# Changing a nanobody against a Rap1a immunity protein domain

The target was a Rap1a immunity protein domain-containing protein from an Alphaproteobacteria bacterium.

Target sequence: MKSLVIAGLLSALMIGRANAQVYYTYPEWDRLSDQARTMYIAGAYDSLVSISSPDTASISRHYSKCVSGRVPIEQLAKNVRTFVAARPDLQKKPVQVGLINYLIELCGAPPN

Starting nanobody, numbered sequentially along the chain: EVQLVESGGGLVQAGGSLRLSCVASGIVDNLNSMAWYRQPPGNERDWVATILRSGTYYADSVKGRFTVSRDNAKNTLYLQMNSLEPEDTATYYCWDYRREIWGQGTLVTVSS

In silico complex, binder last:
């Protein structure tokens, strides 16, 4: 077998391993279905506002007061997608960075 | 104290247009993160549109027919509603995300 064939097979294996990342980047998340994007954002948002320590409680409360009861989770996911689509600086970052930047624009910076 | 006052509602035939205004009164330096919501008779308040410094966002049911805009010199938020349908009948509210205040609402009735 030629070395090029072996290199091609290794490249395919490395692509498969890239799908096992700890987080989704925006392009990976963007290619998901509406439902999967919504569920991903639901988990990320719930972690931000529902799981807090003494050090993060004020941040969690800030976002919860702004979003809870005003922005349905499906709509939050769609708005984050639209927001990041207009922000080239966010389009190669983790989805969570896009979510936080959107929430800062929406709610303002949290108190110190 | 800042107050939000909506106006421009009324009775209109299907296919018609209306422009709603939301004027912020009091000491206001800017309108950063604003939205329109609507409450159909006997139903919950639904999100319609959001305007941020970075862009505008629309519910699927109004996309392409409604346009949100603002004039910060006049501390006024607008909703231009075109191609109105009977399903657009609701009390329309403006919302300030950062100040966490609602307007009093303006009724829009679309007759078939």
């Amino acid at each position: 077998m030629k070395s090029l064939v072996i290199a091609g097979l290794l490249s395919a294996l490395m692509i498969g391993r890239a799908n096992a990342q700890v987080y989704y980047t925006y392009p990976e998340w963007d290619r998901l279905s509406d439902q999967a994007r919504t569920m991903y954002i639901a988990g990320a948002y719930d972690s931000l506002v529902s799981i807090s320590s003494p050090d993060t409680a004020s941040i969690s409360r800030h976002y919860s007061k702004c979003v809870s009861g005003r922005v349905p989770i499906e709509q939050l996911a769609k708005n984050v997608r639209t927001f990041v689509a207009a922000r080239p600086d966010l389009q190669k970052k983790p989805v969570q960075v896009g979510l936080i930047n959107y929430l800062i624009e929406l709610c303002g910076a949290p108190p110190n | 104290e800042v107050q939000l006052v909506e106006s421009g509602g009324g009775l209109v035939q299907a296919g018609g247009s209306l422009r709603l205004s939301c004027v912020a009164s009091g000491i206001v330096d800017n309108l950063n993160s604003m939205a329109w919501y609507r409450q159909p008779p006997g139903n919950e308040r639904d999100w319609v549109a959001t305007i941020l410094r970075s862009g505008t966002y629309y519910a699927d049911s109004v996309k392409g027919r409604f346009t949100v805009s603002r004039d910060n010199a006049k501390n006024t938020l607008y909703l231009q509603m075109n191609s109105l349908e009977p399903e657009d009948t609701a009390t329309y509210y403006c919302w300030d995300y950062r100040r966490e205040i609602w307007g009093q609402g303006t009724l829009v009735t679309v007759s078939s």

All structures and binding effects described here were predicted by computer, and none was measured.

## 1. Ser54Phe, Tyr58Ser and Tyr97Leu

In the nanobody's CDR2, Ser54 hydrogen-bonded to target Glu105 and Tyr58 grazed target Gln75, while Tyr97 in CDR3 packed against target Cys66 and Leu106. The mutant carrying Ser54Phe, Tyr58Ser and Tyr97Leu was predicted to bind far less tightly than the starting sequence, which remained the working design. It could not be placed reliably on the target, and no one change could be blamed.

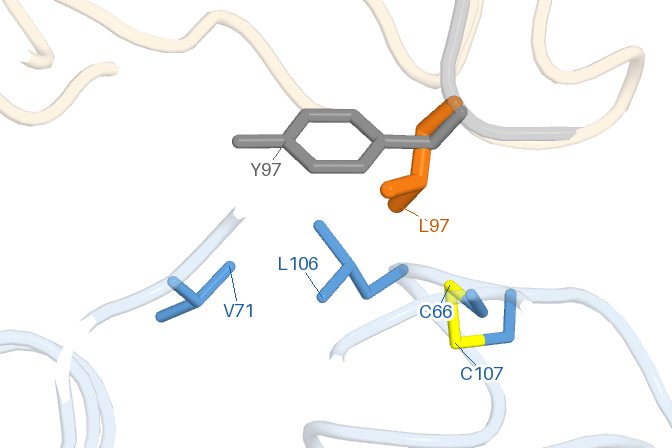
Tyr97Leu overlaid on the earlier pose near target Cys66, Val71, Leu106 and Cys107, with the old side chain gray, the new one orange and target residues blue. Each close-up shows one of several predicted models, with close polar atoms joined by dashes; a bond that most other predictions lack is treated as absent in the text.

## 2. Tyr97Ile

Tyr97Ile replaced the ring lying against target Cys66 and Leu106 with a branched aliphatic side chain. With this change, binding was expected to weaken sharply. Ile97 met target Phe83 and Tyr102 instead, and nanobody Ser33 lost its hold on target Glu105 and Leu106. The binder appeared to have shifted, suggesting that the tyrosine helped set its position.

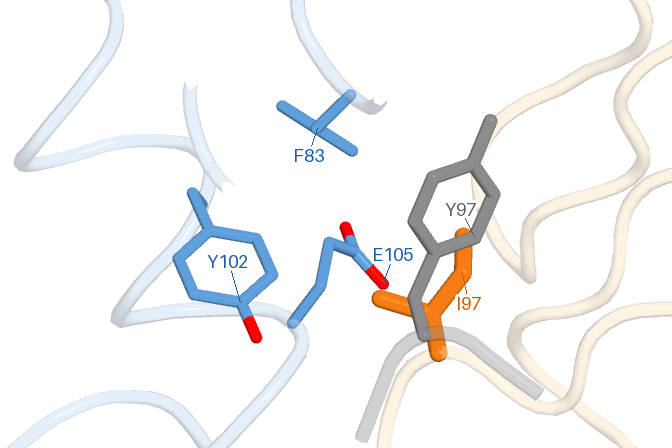
Tyr97Ile near target Phe83, Tyr102 and Glu105, with the old binder laid onto the new pose.

## 3. Tyr57Trp

Tyr57 in CDR2 rested on a patch formed by target Asn79, Thr82, Phe83 and Tyr102. In the Tyr57Trp mutant, predicted recognition was much poorer than in the working design. No dependable pose emerged, perhaps because the larger, rigid indole did not fit the patch.

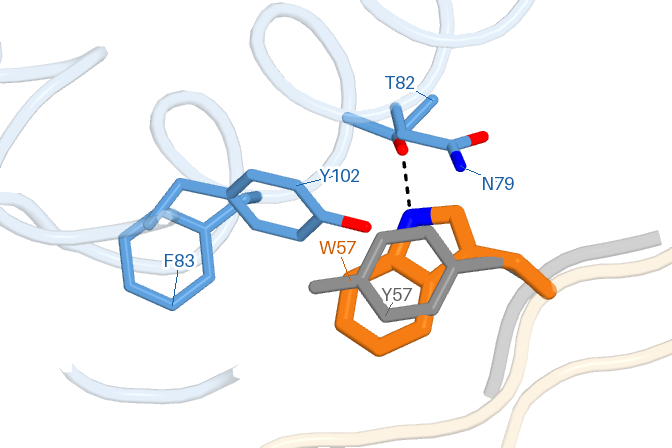
Tyr57Trp beside target Asn79, Thr82, Phe83 and Tyr102.

## 4. Arg53Pro, Ala59Val and Glu100Tyr

In CDR2, Arg53 and Ala59 only brushed target Glu105 and Gln75, respectively, while Glu100 in CDR3 lay against target Lys65. Combining Arg53Pro, Ala59Val and Glu100Tyr gave a mutant predicted to bind more tightly, and it became the working design.

Pro53 packed against Glu105, Val59 stayed peripheral, and Tyr100 covered both Lys65 and Cys66. Proline may have stiffened the loop, and an aromatic ring can lie along the hydrocarbon part of a lysine, but the contributions could not be separated.

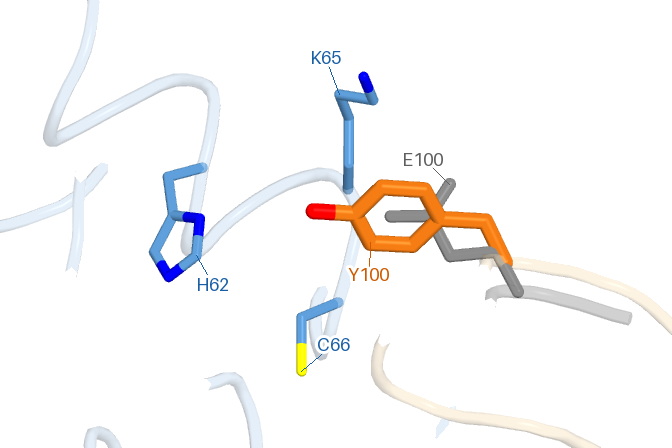
Glu100Tyr beside target His62, Lys65 and Cys66.

## 5. Tyr57Arg

Tyr57Arg brought a positive charge to the residue covering target Asn79, Thr82, Phe83 and Tyr102. Once it was introduced, computed binding weakened greatly, and the pose became uncertain. Burying a charge against this uncharged, partly aromatic patch was probably costly.

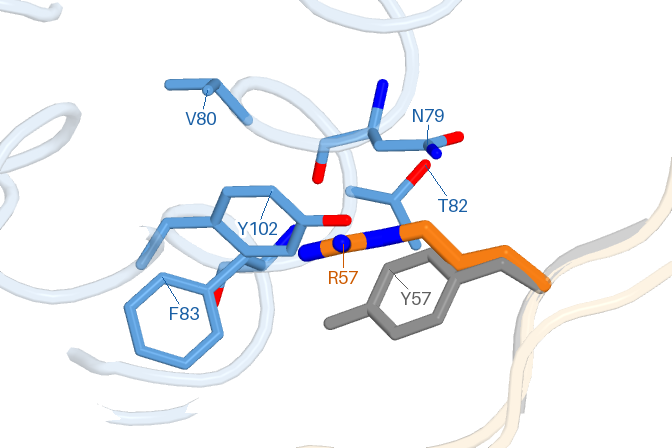
Tyr57Arg overlaid on the earlier pose near target Asn79, Val80, Thr82, Phe83 and Tyr102.

## 6. Thr50Tyr, Leu52Tyr and Tyr57Leu

Thr50Tyr, Leu52Tyr and Tyr57Leu all lay in CDR2. Thr50 had skimmed target Leu106, Leu52 had nestled against target Tyr102, Glu105 and Leu106, and Tyr57 had covered the Phe83 patch. Modelled recognition was far poorer than in the working design, with no credible placement. The new rings may have crowded the surface around Leu106, and the effect of Leu57 itself remained unknown.

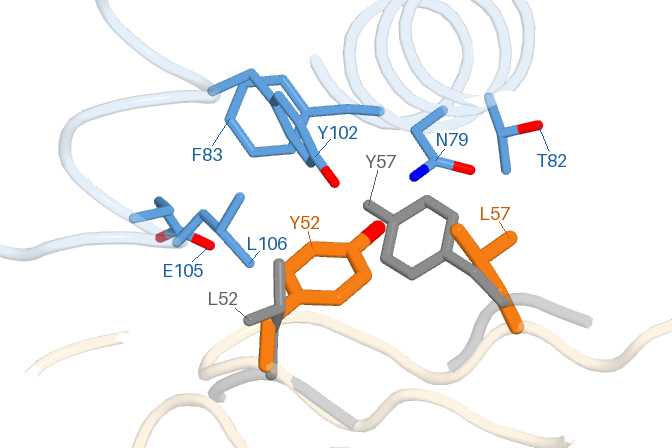
Leu52Tyr and Tyr57Leu among target Asn79, Thr82, Phe83, Tyr102, Glu105 and Leu106.

## 7. Ser33Glu, Val59Gln and Tyr100Lys

Ser33 in CDR1 hydrogen-bonded to the backbone of target Glu105 and Leu106. Val59 sat at the edge near target Gln75, and Tyr100 covered target Lys65 and Cys66. The Ser33Glu, Val59Gln and Tyr100Lys mutant was expected to bind much less tightly, and its orientation was unresolved. Like charges may have clashed, Glu33 with Glu105 and Lys100 with Lys65, although neither change was tested alone.

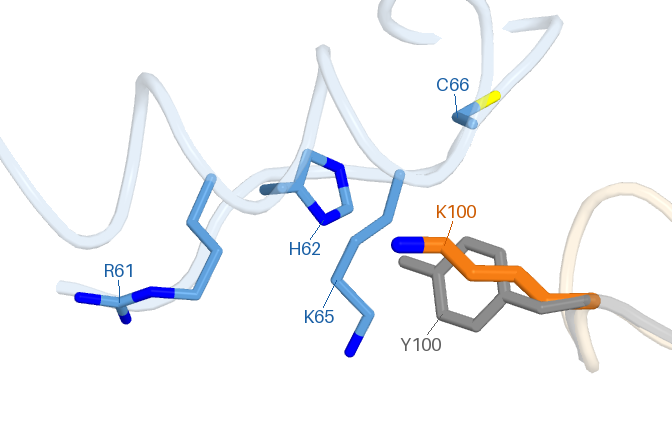
Tyr100Lys overlaid on the earlier pose near target Arg61, His62, Lys65 and Cys66.

## 8. Pro53Ile, Tyr57Asp and Tyr100Phe

Pro53Ile altered the residue against target Glu105, Tyr57Asp the one on the Phe83 patch, and Tyr100Phe the ring over target Lys65 and Cys66. With all of them in place, binding was predicted to fall steeply. No trustworthy complex was obtained. A short, charged aspartate on a largely nonpolar patch was a plausible cause, though the other changes could have contributed.

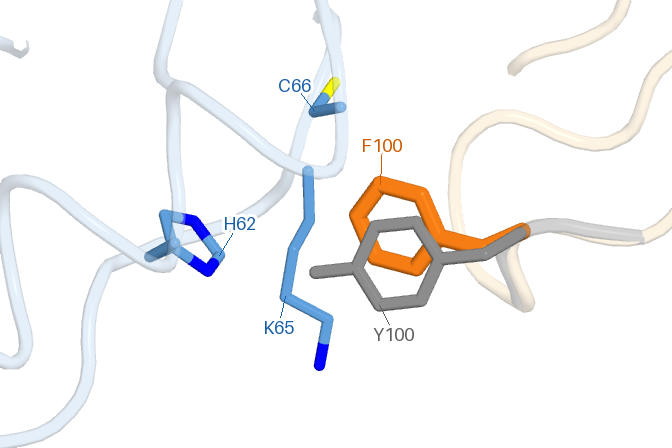
Tyr100Phe overlaid on the earlier pose near target His62, Lys65 and Cys66.

## 9. Arg98Leu

Arg98 in CDR3 hydrogen-bonded to the backbone of target Glu105 and lay along target Cys107 and Gly108. In the Arg98Leu mutant, computed recognition was far poorer, and the nanobody found no clear position. Backbone carbonyls at the end of a helix welcome hydrogen-bond donors and positive charge, and a leucine side chain offered neither, which could explain the loss.

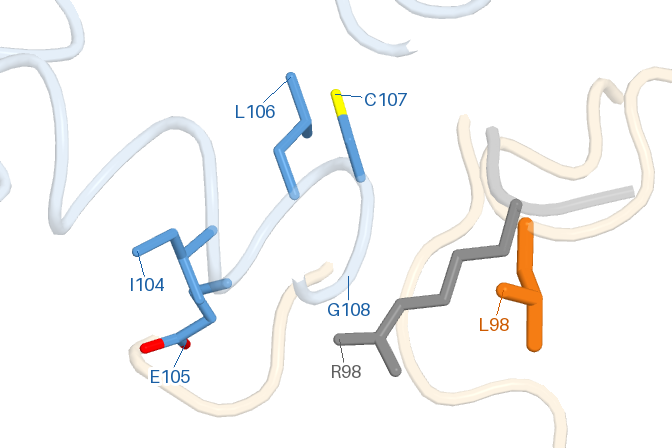
Arg98Leu overlaid on the earlier pose near target Ile104 through Gly108.

## 10. Ser33His

Ser33His put an imidazole where a small hydroxyl had bonded to the backbone of target Glu105 and Leu106. This mutant was predicted to bind less tightly than the working design. His33 made only glancing contact with those residues. Nanobody Ser54 gained contact with target Phe83, and Arg98 a hydrogen bond to the Leu106 backbone, but these apparently did not make up for the serine's close fit.

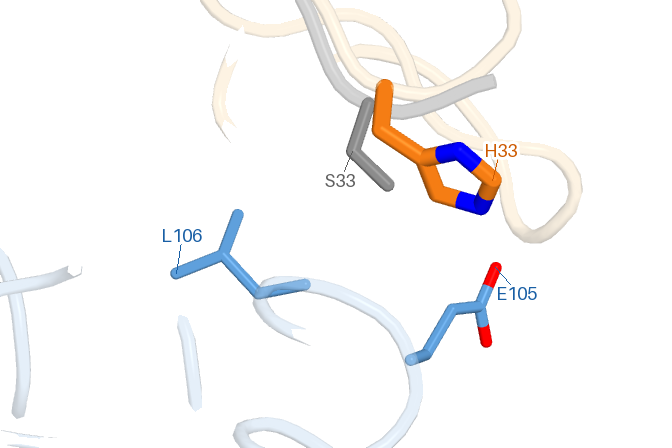
Ser33His beside target Glu105 and Leu106.

## 11. Tyr57His, Tyr58Leu and Tyr97Phe

Tyr57His, Tyr58Leu and Tyr97Phe replaced the tyrosines that covered the target's Phe83 patch, grazed its Gln75, and met its Cys66 and Leu106, respectively. When they were introduced together, modelled binding weakened severely. With no reliable pose, the contacts offered no explanation, and whether Tyr97 needed its hydroxyl remained open.

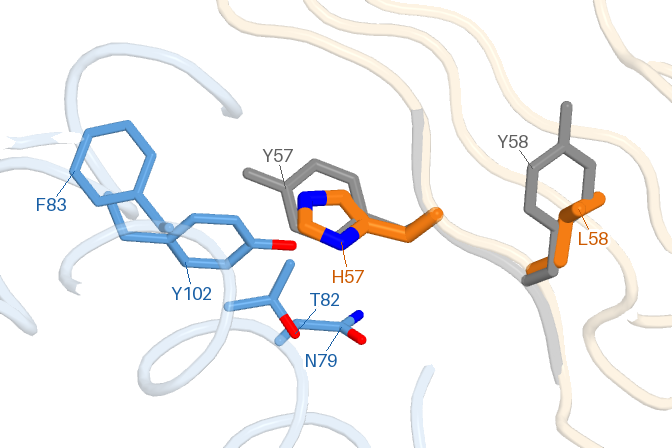
Tyr57His and Tyr58Leu overlaid on the earlier pose near target Asn79, Thr82, Phe83 and Tyr102.

## 12. Ser33Leu

Ser33Leu made the residue facing the target's Glu105 and Leu106 backbone larger and nonpolar. Predicted recognition was far poorer than in the working design, and no convincing arrangement was found. Together with the histidine result, this suggested a tight space suited to a small hydrogen-bonding side chain.

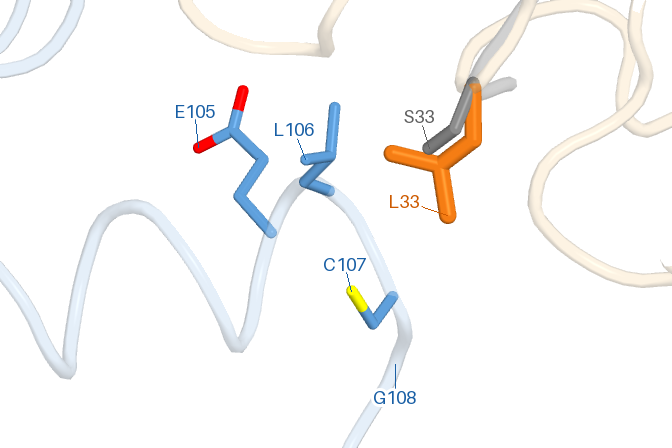
Ser33Leu overlaid on the earlier pose near target Glu105 through Gly108.

## 13. Ser54Tyr

Ser54 hydrogen-bonded to target Glu105 through both its backbone and its side chain. Taken alone, Ser54Tyr gave a mutant expected to bind far less tightly. Tyr54 scarcely reached Glu105, and nanobody Tyr57 lost contact with target Phe83. Tyrosine kept a hydroxyl, but probably held it too far out to reproduce the serine's bonding.

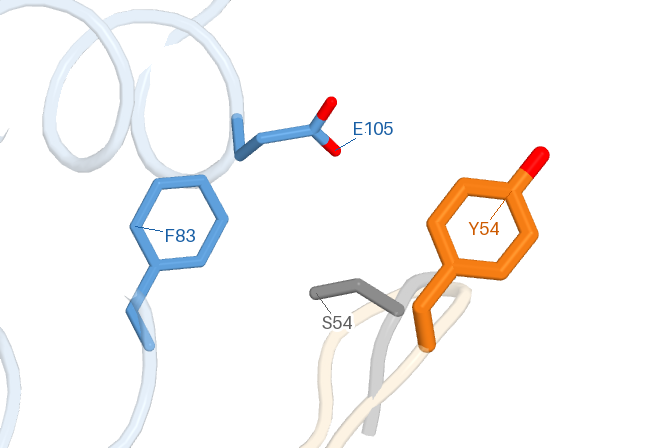
Ser54Tyr beside target Phe83 and Glu105.

## 14. Tyr97Ser

Tyr97Ser traded the ring against target Cys66 and Leu106 for a small polar side chain. With this change, predicted binding dropped heavily and the placement was doubtful. Neither isoleucine's greasy bulk nor serine's hydroxyl had replaced tyrosine, suggesting that its reach and flat shape mattered.

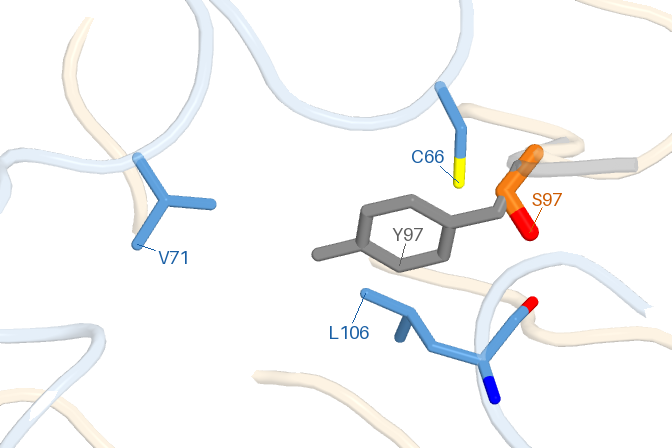
Tyr97Ser overlaid on the earlier pose near target Cys66, Val71 and Leu106.

## 15. Tyr57Met

Tyr57Met exchanged the ring on target Asn79, Thr82, Phe83 and Tyr102 for a flexible thioether chain. In this mutant, predicted recognition was improved, and it became the working design.

Met57 kept all of those partners. In addition, framework Trp47 of the nanobody now reached target Asn79, and Leu52 reached target Phe83. Long, uncharged and pliable, methionine probably molded itself to the patch and let its neighbors settle closer.

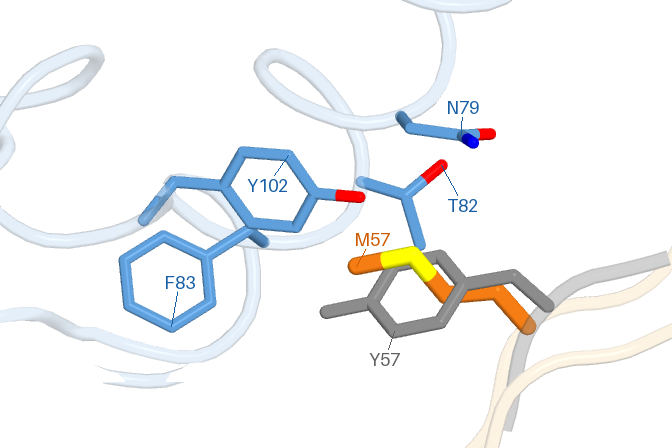
Tyr57Met beside target Asn79, Thr82, Phe83 and Tyr102.

## 16. Ser54Asn, Trp95Asp and Arg98Ile

Ser54 and Arg98 both hydrogen-bonded to target Glu105, while Trp95 in CDR3 packed against target Arg70. The Ser54Asn, Trp95Asp and Arg98Ile mutant was computed to bind far less tightly than the working design and had no well-defined pose. Losing Arg98 might have been enough, as with leucine earlier. Any attraction between Asp95 and Arg70 did not rescue the combination.

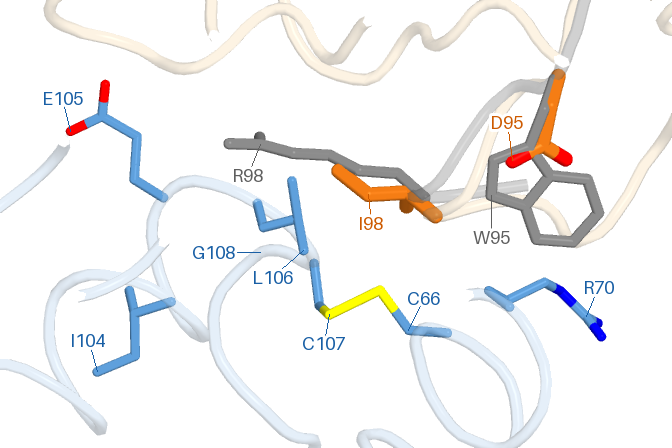
Arg98Ile and Trp95Asp overlaid on the earlier pose near target Cys66, Arg70 and Ile104 through Gly108.

## 17. Leu52Glu, Ser54Tyr and Tyr97Thr

Leu52 now lay against target Phe83, Tyr102, Glu105 and Leu106, with Ser54 bonded to Glu105 and Tyr97 on Cys66 and Leu106. When Leu52Glu, Ser54Tyr and Tyr97Thr were introduced, binding was expected to weaken drastically, and the complex could not be modelled with confidence. Ser54Tyr had already been unfavorable alone, and an acid among nonpolar residues beside Glu105 may have added to the cost.

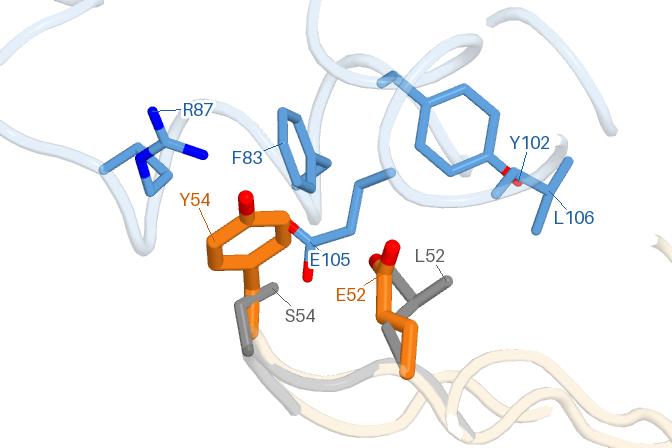
Leu52Glu and Ser54Tyr overlaid on the earlier pose near target Phe83, Arg87, Tyr102, Glu105 and Leu106.

## 18. Met57Ala

Met57Ala cut the side chain spanning target Asn79, Thr82, Phe83 and Tyr102 down to a methyl group. Predicted recognition was much poorer than in the working design. Ala57 kept only a faint contact with Asn79. Nanobody Trp47 lost target Val71 and Asn79, and Leu52 lost Phe83, although Tyr97 picked up Val71. Methionine's advantage therefore seemed to depend on filling the patch as well as on shedding the ring.

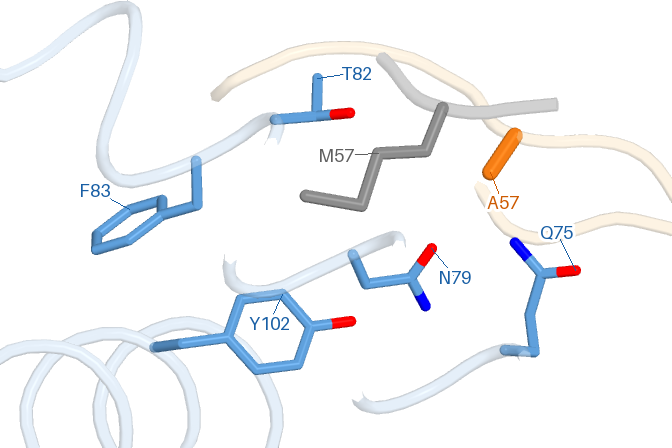
Met57Ala near target Gln75, Asn79, Thr82, Phe83 and Tyr102.

## What the target wants from a binder

The best design was mutant 15, which carried Arg53Pro, Tyr57Met, Ala59Val and Glu100Tyr and was predicted to bind far better than the starting nanobody.

Final sequence: EVQLVESGGGLVQAGGSLRLSCVASGIVDNLNSMAWYRQPPGNERDWVATILPSGTMYVDSVKGRFTVSRDNAKNTLYLQMNSLEPEDTATYYCWDYRRYIWGQGTLVTVSS

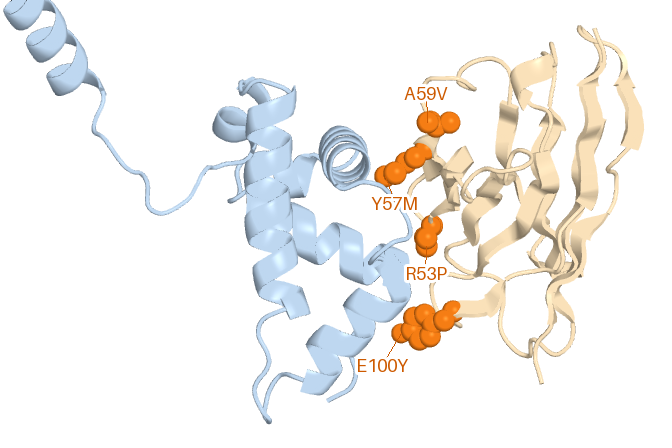
The final complex, with the target pale blue, the binder pale orange and side chains that differ from the start as orange spheres.

The predictions favored hydrogen-bonding partners around the helix end at target Glu105 and Leu106: small serines at nanobody positions 33 and 54, and the long, positive Arg98. The target's Phe83 and Tyr102 patch was best served by a flexible, nonpolar methionine at 57, with Leu52 alongside. Target Cys66 and Leu106 favored the tyrosine at 97.

Tyr100 covered target Lys65 and Cys66 and, in the final model, hydrogen-bonded to His62, although its benefit was seen only together with Pro53 and Val59. Nanobody Tyr37 and Trp95 met target Arg70, Trp47 lay on target Val71, Gln75 and Asn79, and Asp60 formed a salt bridge with target Lys78. None of these was tested individually.

The predictions argued against larger side chains at 33 and 54, smaller nonaromatic ones at 97, an aliphatic replacement for Arg98, and a charged, oversized or very short residue at 57.